Reshaping a minibinder for a DksA C4-type protein

The target is a DksA C4-type domain-containing protein from Bacillota, and the sequence used may be just one domain of it.

Target sequence: MKERFEKQLQSDFPFMQQNRDKKERNIYRKWGCECSSGWFELIYELCQRITNRYAEEGIPANEIDLEILQIKEKFGTLRFYYKFKGVSGELQAIDFLGVASLRFEPQNCEDNEAKKKLRHDISELVRGYEKRSAHICEYCGERGMFRMDMPWKKTLCDDCYNAYLRKYEEKTKS

The site spans helices, strands and loops, mixing hydrophobic side chains with charged and polar ones. The binder is a helical protein of 65 residues.

Starting binder: GIERVRDLMRRVLANPGDLALIDEALDAGMAFLESAPPEMREERSEAGFSVVFLTHLKDYVEERQ

Computed backbone of the complex, before any changes:
Amino acid sequence: MKERFEKQLQSDFPFMQQNRDKKERNIYRKWGCECSSGWFELIYELCQRITNRYAEEGIPANEIDLEILQIKEKFGTLRFYYKFKGVSGELQAIDFLGVASLRFEPQNCEDNEAKKKLRHDISELVRGYEKRSAHICEYCGERGMFRMDMPWKKTLCDDCYNAYLRKYEEKTKS
Amino acid sequence: GIERVRDLMRRVLANPGDLALIDEALDAGMAFLESAPPEMREERSEAGFSVVFLTHLKDYVEERQ
């Protein structure tokens, strides 16, 4: 994503600041948004909706308890990986070579119903925006569709898709 | 490279309460992502998943100590 868009996200949304929480083992802190700039407006709107939802609970923007772990494209959709600070992740059991299965349940002994509802609503916002990205060209932000006949499958509009195909054909004919 | 990340992940899954091993795996994942060329898309995706997973696991284990 273009540097000016990365800077705008960090300027407008404290939880998107890459130098927040000095985490040396955080992918987002190191590389920012690992997608093309066509999804800037989508991500910006998501961050606004998150901020507004926290504000409904009286929580100011600088106190939003999100840690962003990675933001990327995978299989033509936005992947917005995050955690709530001080809460164990909700990871499903992982069957890795049949060696282990792990389950993580949300655990916060101090959580109330309003806080649980807030976290649920944030999770639904993120899921909804990830789903919307399947129809937004990653390169330009216009209406797009998933392009399966590419080496790296992406969601692109017709114009960006055709431009990619021309460049790919030129490389393979060389 | 990616084989070190894979080895550490297997060892973490065999002993998921070992914070020192989790930290070693996190460091290996981040080091791979720093050095690996963008063309290694599948390996980079695997390492990225490992770092995200280990971040959640670390918090879970620390919360229980």
């Amino acid at each position: 994503m273009k540097e000016r868009f990365e800077k705008q996200l960090q300027s407008d949304f404290p939880f998107m600041q890459q130098n927040r929480d000095k985490k040396e083992r955080n992918i987002y802190r190191k590389w920012g948004c690992e997608c093309s700039s066509g999804w800037f407006e989508l991500i910006y709107e998501l961050c606004q909706r998150i901020t507004n939802r926290y504000a409904e609970e009286g929580i100011p923007a600088n106190e939003i308890d999100l840690e962003i772990l990675q933001i990327k494209e995978k299989f033509g959709t936005l992947r917005f990986y995050y955690k709530f600070k001080g809460v164990s992740g909700e990871l499903q059991a992982i069957d890795f070579l049949g060696v282990a299965s792990l389950r993580f349940e949300p655990q916060n002994c101090e959580d109330n119903e309003a806080k649980k509802k807030l976290r649920h609503d944030i999770s639904e916002l993120v899921r909804g925006y990830e789903k919307r990205s399947a129809h937004i060209c990653e390169y330009c932000g216009e209406r797009g569709m998933f392009r399966m006949d590419m080496p790296w499958k992406k969601t692109l509009c017709d114009d960006c898709y055709n431009a990619y195909l021309r460049k790919y054909e030129e490389k393979t004919k060389s | 490279g990616i084989e070190r990340v894979r080895d550490l992940m297997r060892r973490v899954l065999a002993n998921p309460g070992d914070l020192a091993l989790i930290d070693e795996a996190l460091d290996a994942g981040m080091a791979f992502l720093e050095s690996a060329p963008p063309e290694m898309r599948e390996e980079r995706s695997e390492a990225g998943f490992s770092v995200v997973f280990l971040t959640h696991l670390k918090d879970y284990v620390e919360e229980r100590q």

All structures and binding outcomes here are computed, not measured in a laboratory. Each variant is built on the running best, initially the starting binder, and compared with it. Swaps always refer to the binder.

1. Weaker or stronger: the binder with p.Phe49Asp, p.His56Asp, p.Leu57Arg and p.Tyr60Asp? Prediction: Much weaker, with no reliable bound pose. In the starting binder's third helix, Phe49 grazes target Ile94, His56 rests against target Leu69 and Lys83, and Leu57 and Tyr60 cover target Phe104. Placing charges against this largely hydrophobic surface is probably costly, though no single swap can be blamed.

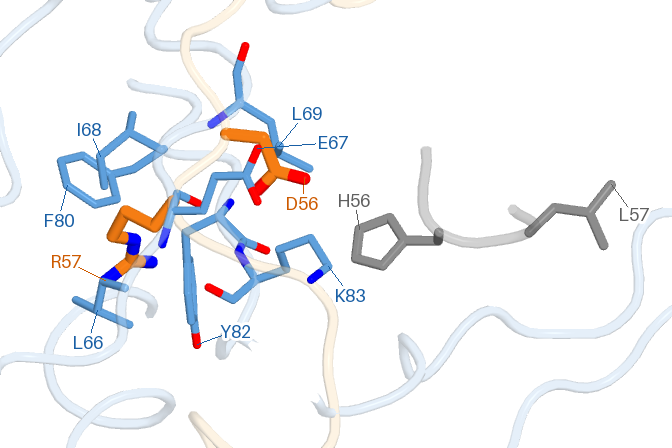
Binder p.His56Asp and p.Leu57Arg are overlaid on the earlier pose near target Leu69 and Lys83, with old side chains gray, new ones orange and target residues blue. Dashes in these pictures mark polar contacts in a single prediction; only those that persist from model to model count as bonds in the text.

2. Do p.Arg41Ile and p.Val52Tyr damage binding? Prediction: They do, severely, and the binder's placement becomes uncertain. Binder Arg41 normally lies against target Trp152, while Val52 fits against target Leu69 and Tyr81. Tyrosine may be too large for that space, and isoleucine lacks arginine's reach.

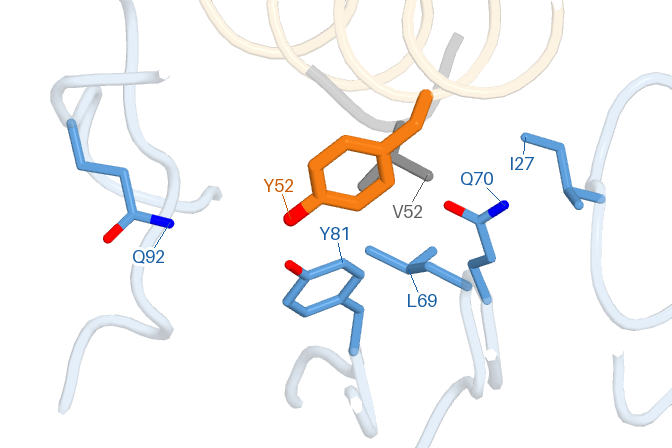
Binder p.Val52Tyr is shown with target Leu69, Gln70 and Tyr81.

3. What is expected of p.Met30Tyr with p.Gly48Gln? Prediction: Binding is likely far poorer than in the running best, with no dependable pose. Binder Met30, in the second helix, nestles among target Arg25, Ile27, Lys30 and Trp31, and Gly48 skims target Ile27 and Gln70. A rigid ring replacing flexible methionine, or a side chain where there was none, could crowd the interface.

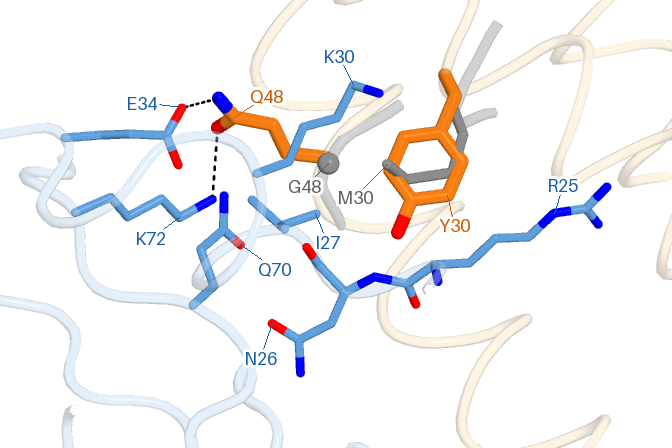
Binder p.Met30Tyr and p.Gly48Gln appear with target Arg25, Ile27, Lys30 and Gln70.

4. Is binding stronger or weaker with p.Glu34Met, p.Val51Met, p.Val52Trp and p.Phe53Tyr? Prediction: Far weaker, and no convincing complex forms. Binder Glu34 gives up the charge that pairs with target Lys30. The other swaps enlarge binder Val51 beside target Ile27, Val52 beside target Leu69 and Tyr81, and Phe53 beside target Ile94, Leu102 and Phe104. Overpacking is plausible, but the effects cannot be separated.

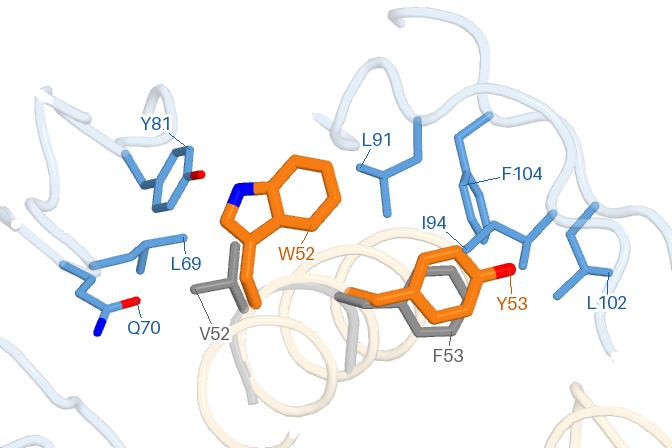
Binder p.Val52Trp and p.Phe53Tyr are overlaid on the earlier pose near target Leu69, Tyr81 and Phe104.

5. Does binding suffer with p.Arg10Lys and p.Glu34Asp? Prediction: It doesn't; binding stays about level. Binder Asp34 keeps the salt bridge to target Lys30 but, being shorter, no longer leans on target Trp31. In the first helix, Lys10 loses arginine's faint contact with target Leu97. Neither lost contact seems essential, and the starting binder remains the running best.

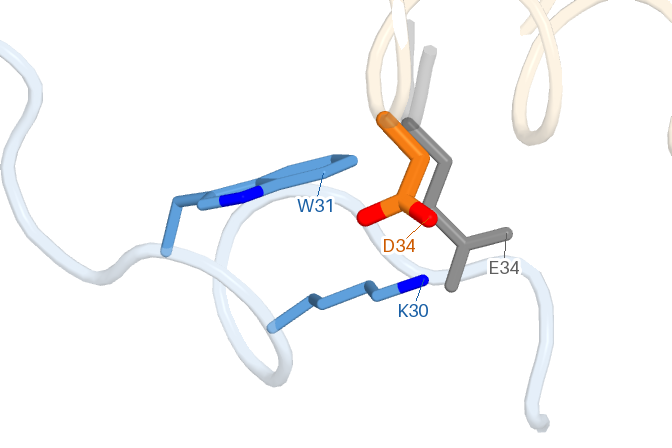
Binder p.Glu34Asp is shown with target Lys30 and Trp31.

6. How should p.Phe49Asp with p.Leu57Tyr compare with the running best? Prediction: Likely improved. Where binder Phe49 only brushes target Ile94, Asp49 forms salt bridges with target Lys72 and Lys74. Binder residue 57 shifts from target Phe104 to Leu91, and Met30 loses touch with target Lys30. Matching an acid to the lysines is a plausible source of the gain, though neither swap is tested alone. Both carry forward.

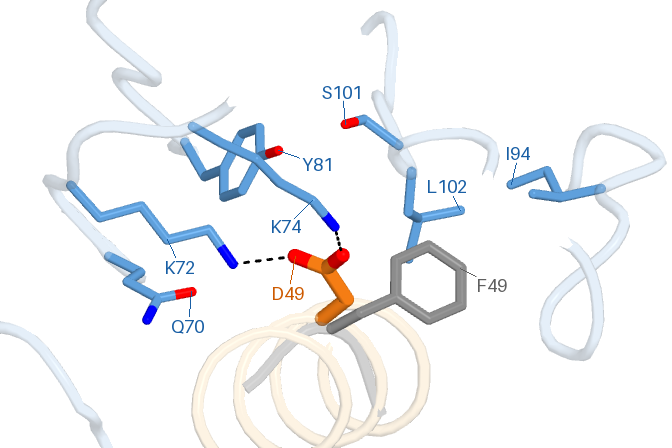
Binder p.Phe49Asp appears with target Lys72, Lys74 and Ile94.

7. Weaker or stronger: the binder with p.Met30Phe, p.Val52Ile, p.Phe53Tyr and p.His56Gln? Prediction: Much weaker, without a trustworthy pose. In the running best, Met30 meets target Arg25, Ile27 and Trp31, while Val52, Phe53 and His56 cover a surface including target Leu69, Tyr81 and Phe104. Even modest changes of shape may be too much when both regions are disturbed together.

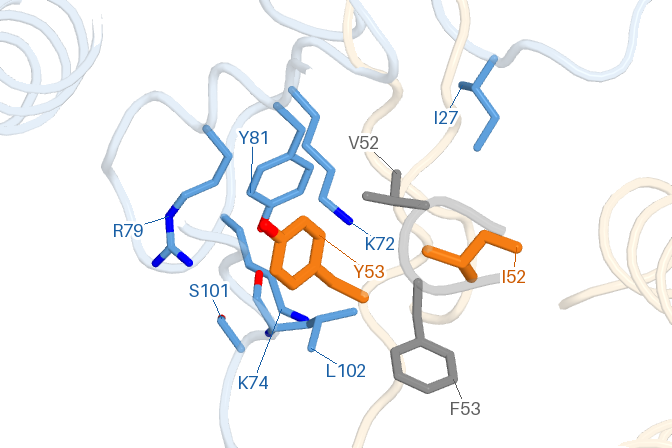
Binder p.Phe53Tyr and p.Val52Ile are overlaid on the earlier pose near target Ile27, Tyr81 and Leu102.

8. Do p.Phe53Tyr and p.His56Tyr harm binding? Prediction: They do, greatly, leaving the docking unresolved. Before the swaps, binder Phe53 touches target Leu91, Phe96, Leu102 and Phe104, and His56 sits among target Leu69, Lys83 and Phe104. Tyrosine keeps both positions aromatic but may not fit the space that histidine fills.

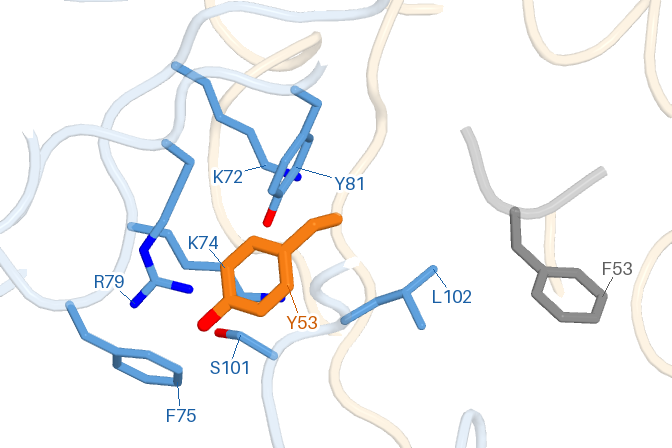
Binder p.Phe53Tyr is overlaid on the earlier pose near target Lys74, Tyr81 and Leu102.

9. What outcome is expected from p.Asp27Tyr and p.His56Gln? Prediction: Likely a large loss against the running best, with no settled pose. Binder Asp27 forms a salt bridge with target Arg25, which tyrosine cannot preserve. Glutamine lacks the flat ring that His56 presents to target Leu69, Lys83 and Phe104. Either loss could be responsible.

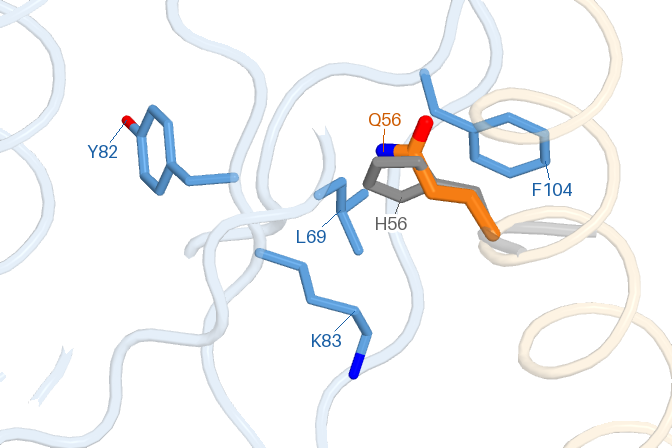
Binder p.His56Gln is shown with target Leu69, Lys83 and Phe104.

10. Is binding stronger or weaker with p.Phe53Tyr and p.His56Asp? Prediction: Far weaker, and the binder cannot be placed reliably. Both original rings touch target Phe104. This differs from variant 8 only at binder position 56, where a small acid rescues nothing. Aspartate would probably pack poorly against target Leu69, even with target Lys83 nearby.

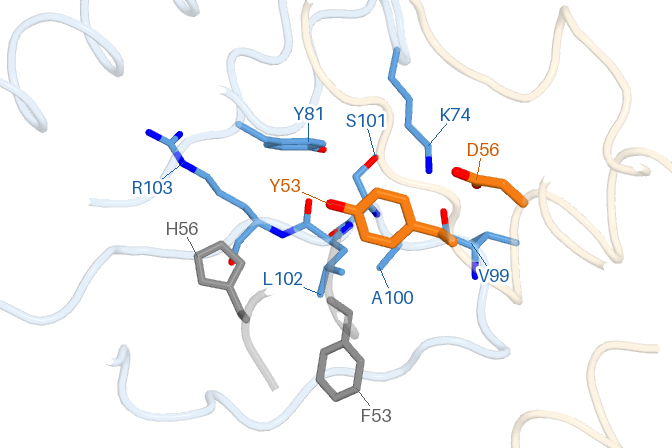
Binder p.Phe53Tyr and p.His56Asp are overlaid on the earlier pose near target Tyr81 and Leu102.

11. Is binding damaged by p.Val52Ile with p.His56Glu? Prediction: It is, badly, and no clear arrangement emerges. Binder Val52 and His56, a helical turn apart, share target Leu69 as a partner. Extra bulk at one position and a negative charge at the other may spoil that close fit.

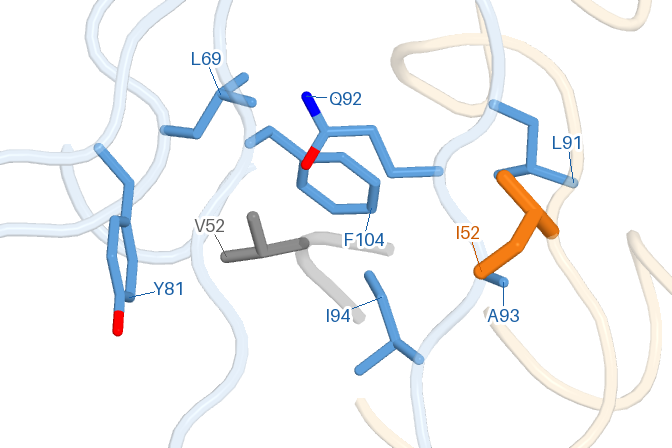
Binder p.Val52Ile is overlaid on the earlier pose near target Leu69, Tyr81 and Ile94.

12. How should p.Met30Glu with p.Asp49Thr fare against the running best? Prediction: Likely much worse, with the pose in doubt. Threonine cannot keep binder Asp49's salt bridges to target Lys72 and Lys74. Glutamate brings a charge to the spot where binder Met30 covers target Ile27 and Trp31, so charge pairing and hydrophobic packing may both suffer.

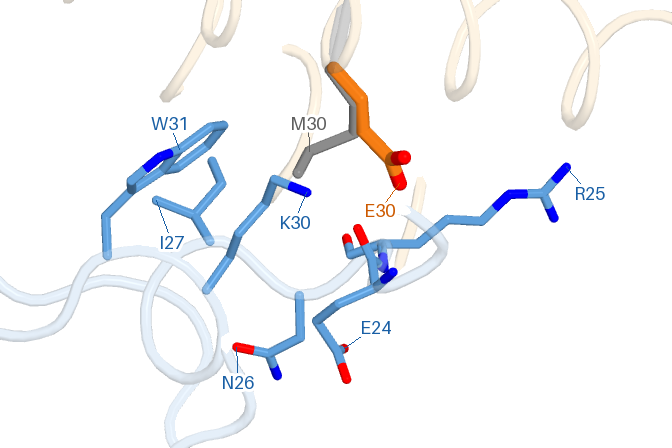
Binder p.Met30Glu is overlaid on the earlier pose near target Arg25, Ile27 and Trp31.

13. Weaker or stronger: the binder with p.Met30Asp and p.Tyr57Asp? Prediction: Weaker by a wide margin, with no credible complex. Short acids replace binder Met30, against target Arg25, Ile27 and Trp31, and Tyr57, against target Leu91. Any attraction to the target's arginine apparently fails to repay the lost nonpolar surface.

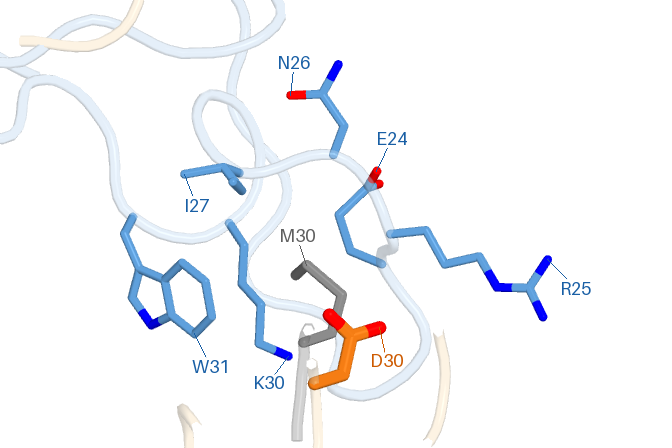
Binder p.Met30Asp is overlaid on the earlier pose near target Arg25, Ile27 and Trp31.

14. Do p.Leu26Trp and p.Glu42Ile impair binding? Prediction: They do, sharply, and the bound position becomes unclear. In the running best, Leu26 only grazes target Arg25, and Glu42 scarcely reaches target Trp152. Such light contacts do not explain so large a loss, although tryptophan might crowd its neighbours.

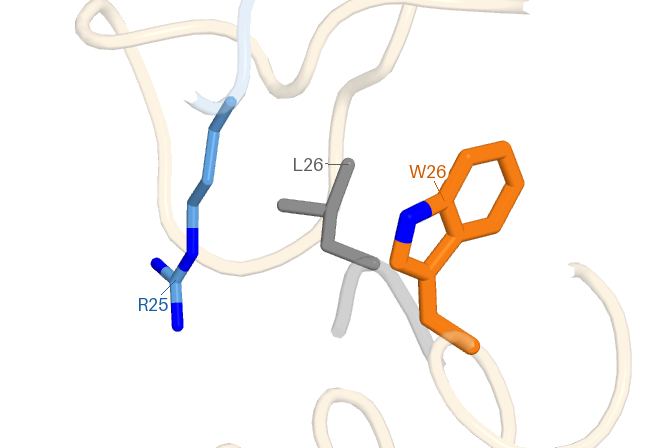
Binder p.Leu26Trp is overlaid on the earlier pose beside target Arg25.

15. What is expected of p.Arg10Val, p.Leu33Ile, p.Arg41Ser and p.Tyr57Leu together? Prediction: Likely an improvement on the running best. Binder Ile33 keeps leucine's contacts with target Ile27 and Trp31, the restored Leu57 returns from target Leu91 to Phe104, and Val10 has no lasting target contact. Binder Ser41 still meets target Trp152 but removes a positive charge near target Lys154, possibly easing repulsion. Elsewhere, binder Arg44 gains a salt bridge to the target's Glu34, and Asp49 gains a hydrogen bond to target Tyr81. The credit cannot be divided, and all four swaps carry forward.

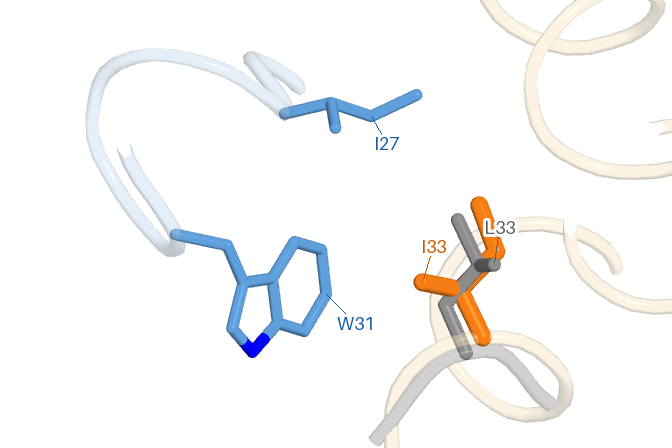
Binder p.Leu33Ile appears with target Ile27 and Trp31.

16. Is binding stronger or weaker with p.Ser41Arg and p.Phe53Tyr? Prediction: Stronger, and both swaps are kept. The restored binder Arg41 lies against target Trp152, as serine does. Whereas the running best's Phe53 touches target Leu91 and Phe104, Tyr53 meets target Phe96, Leu102 and Phe104, perhaps fitting these loop residues better. Either swap may supply the gain. Every earlier variant with Tyr53 also alters binder Val52 or His56, so those losses may stem from the companion swaps or the different background.

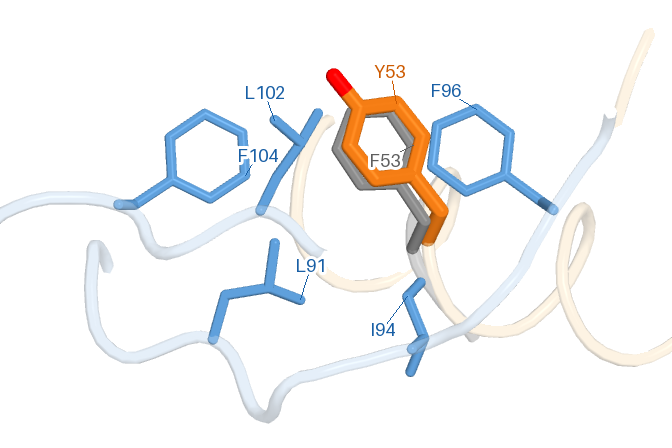
Binder p.Phe53Tyr is shown with target Phe96, Leu102 and Phe104.

Variant 16 is the best overall, with a confidently modelled interface and far better predicted binding than the start. Its net swaps are p.Arg10Val, p.Leu33Ile, p.Phe49Asp and p.Phe53Tyr.

Final binder: GIERVRDLMVRVLANPGDLALIDEALDAGMAFIESAPPEMREERSEAGDSVVYLTHLKDYVEERQ

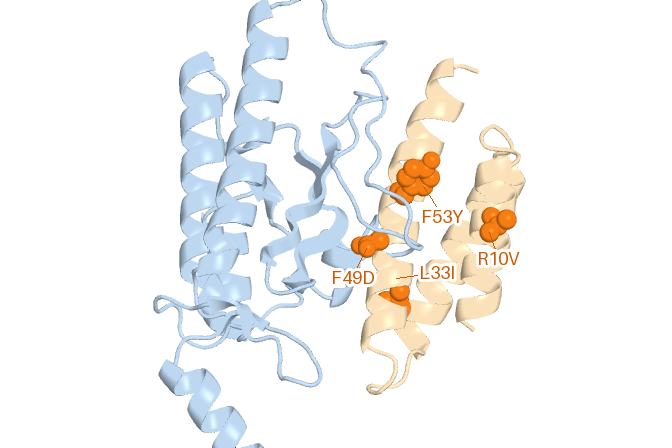
The whole final complex shows the target in pale blue and the binder in pale orange, with side chains that differ from the start as orange spheres.

What does this target want from a binder? On the third helix, the predictions favor an acid at position 49 facing target Lys72 and Lys74, a compact valine at 52 against target Leu69 and Tyr81, and histidine at 56 against target Leu69 and Lys83. Aromatic side chains at binder positions 53 and 60, with leucine at 57, cover target Phe104, while binder Asp59 pairs with target Lys83.

On the second helix, they favor flexible, nonpolar Met30 and a branched hydrophobic residue at 33 against target Ile27 and Trp31. Acids flank this patch, with binder positions 23 and 27 pairing with target Arg25, and position 34 with target Lys30.

The predictions argue against rings or acids at binder position 30, extra bulk at 52, replacing His56, and charges at 57 or 60. Every variant with such a swap is predicted to bind far worse, though each carries other swaps too, so these cautions rest on patterns across variants.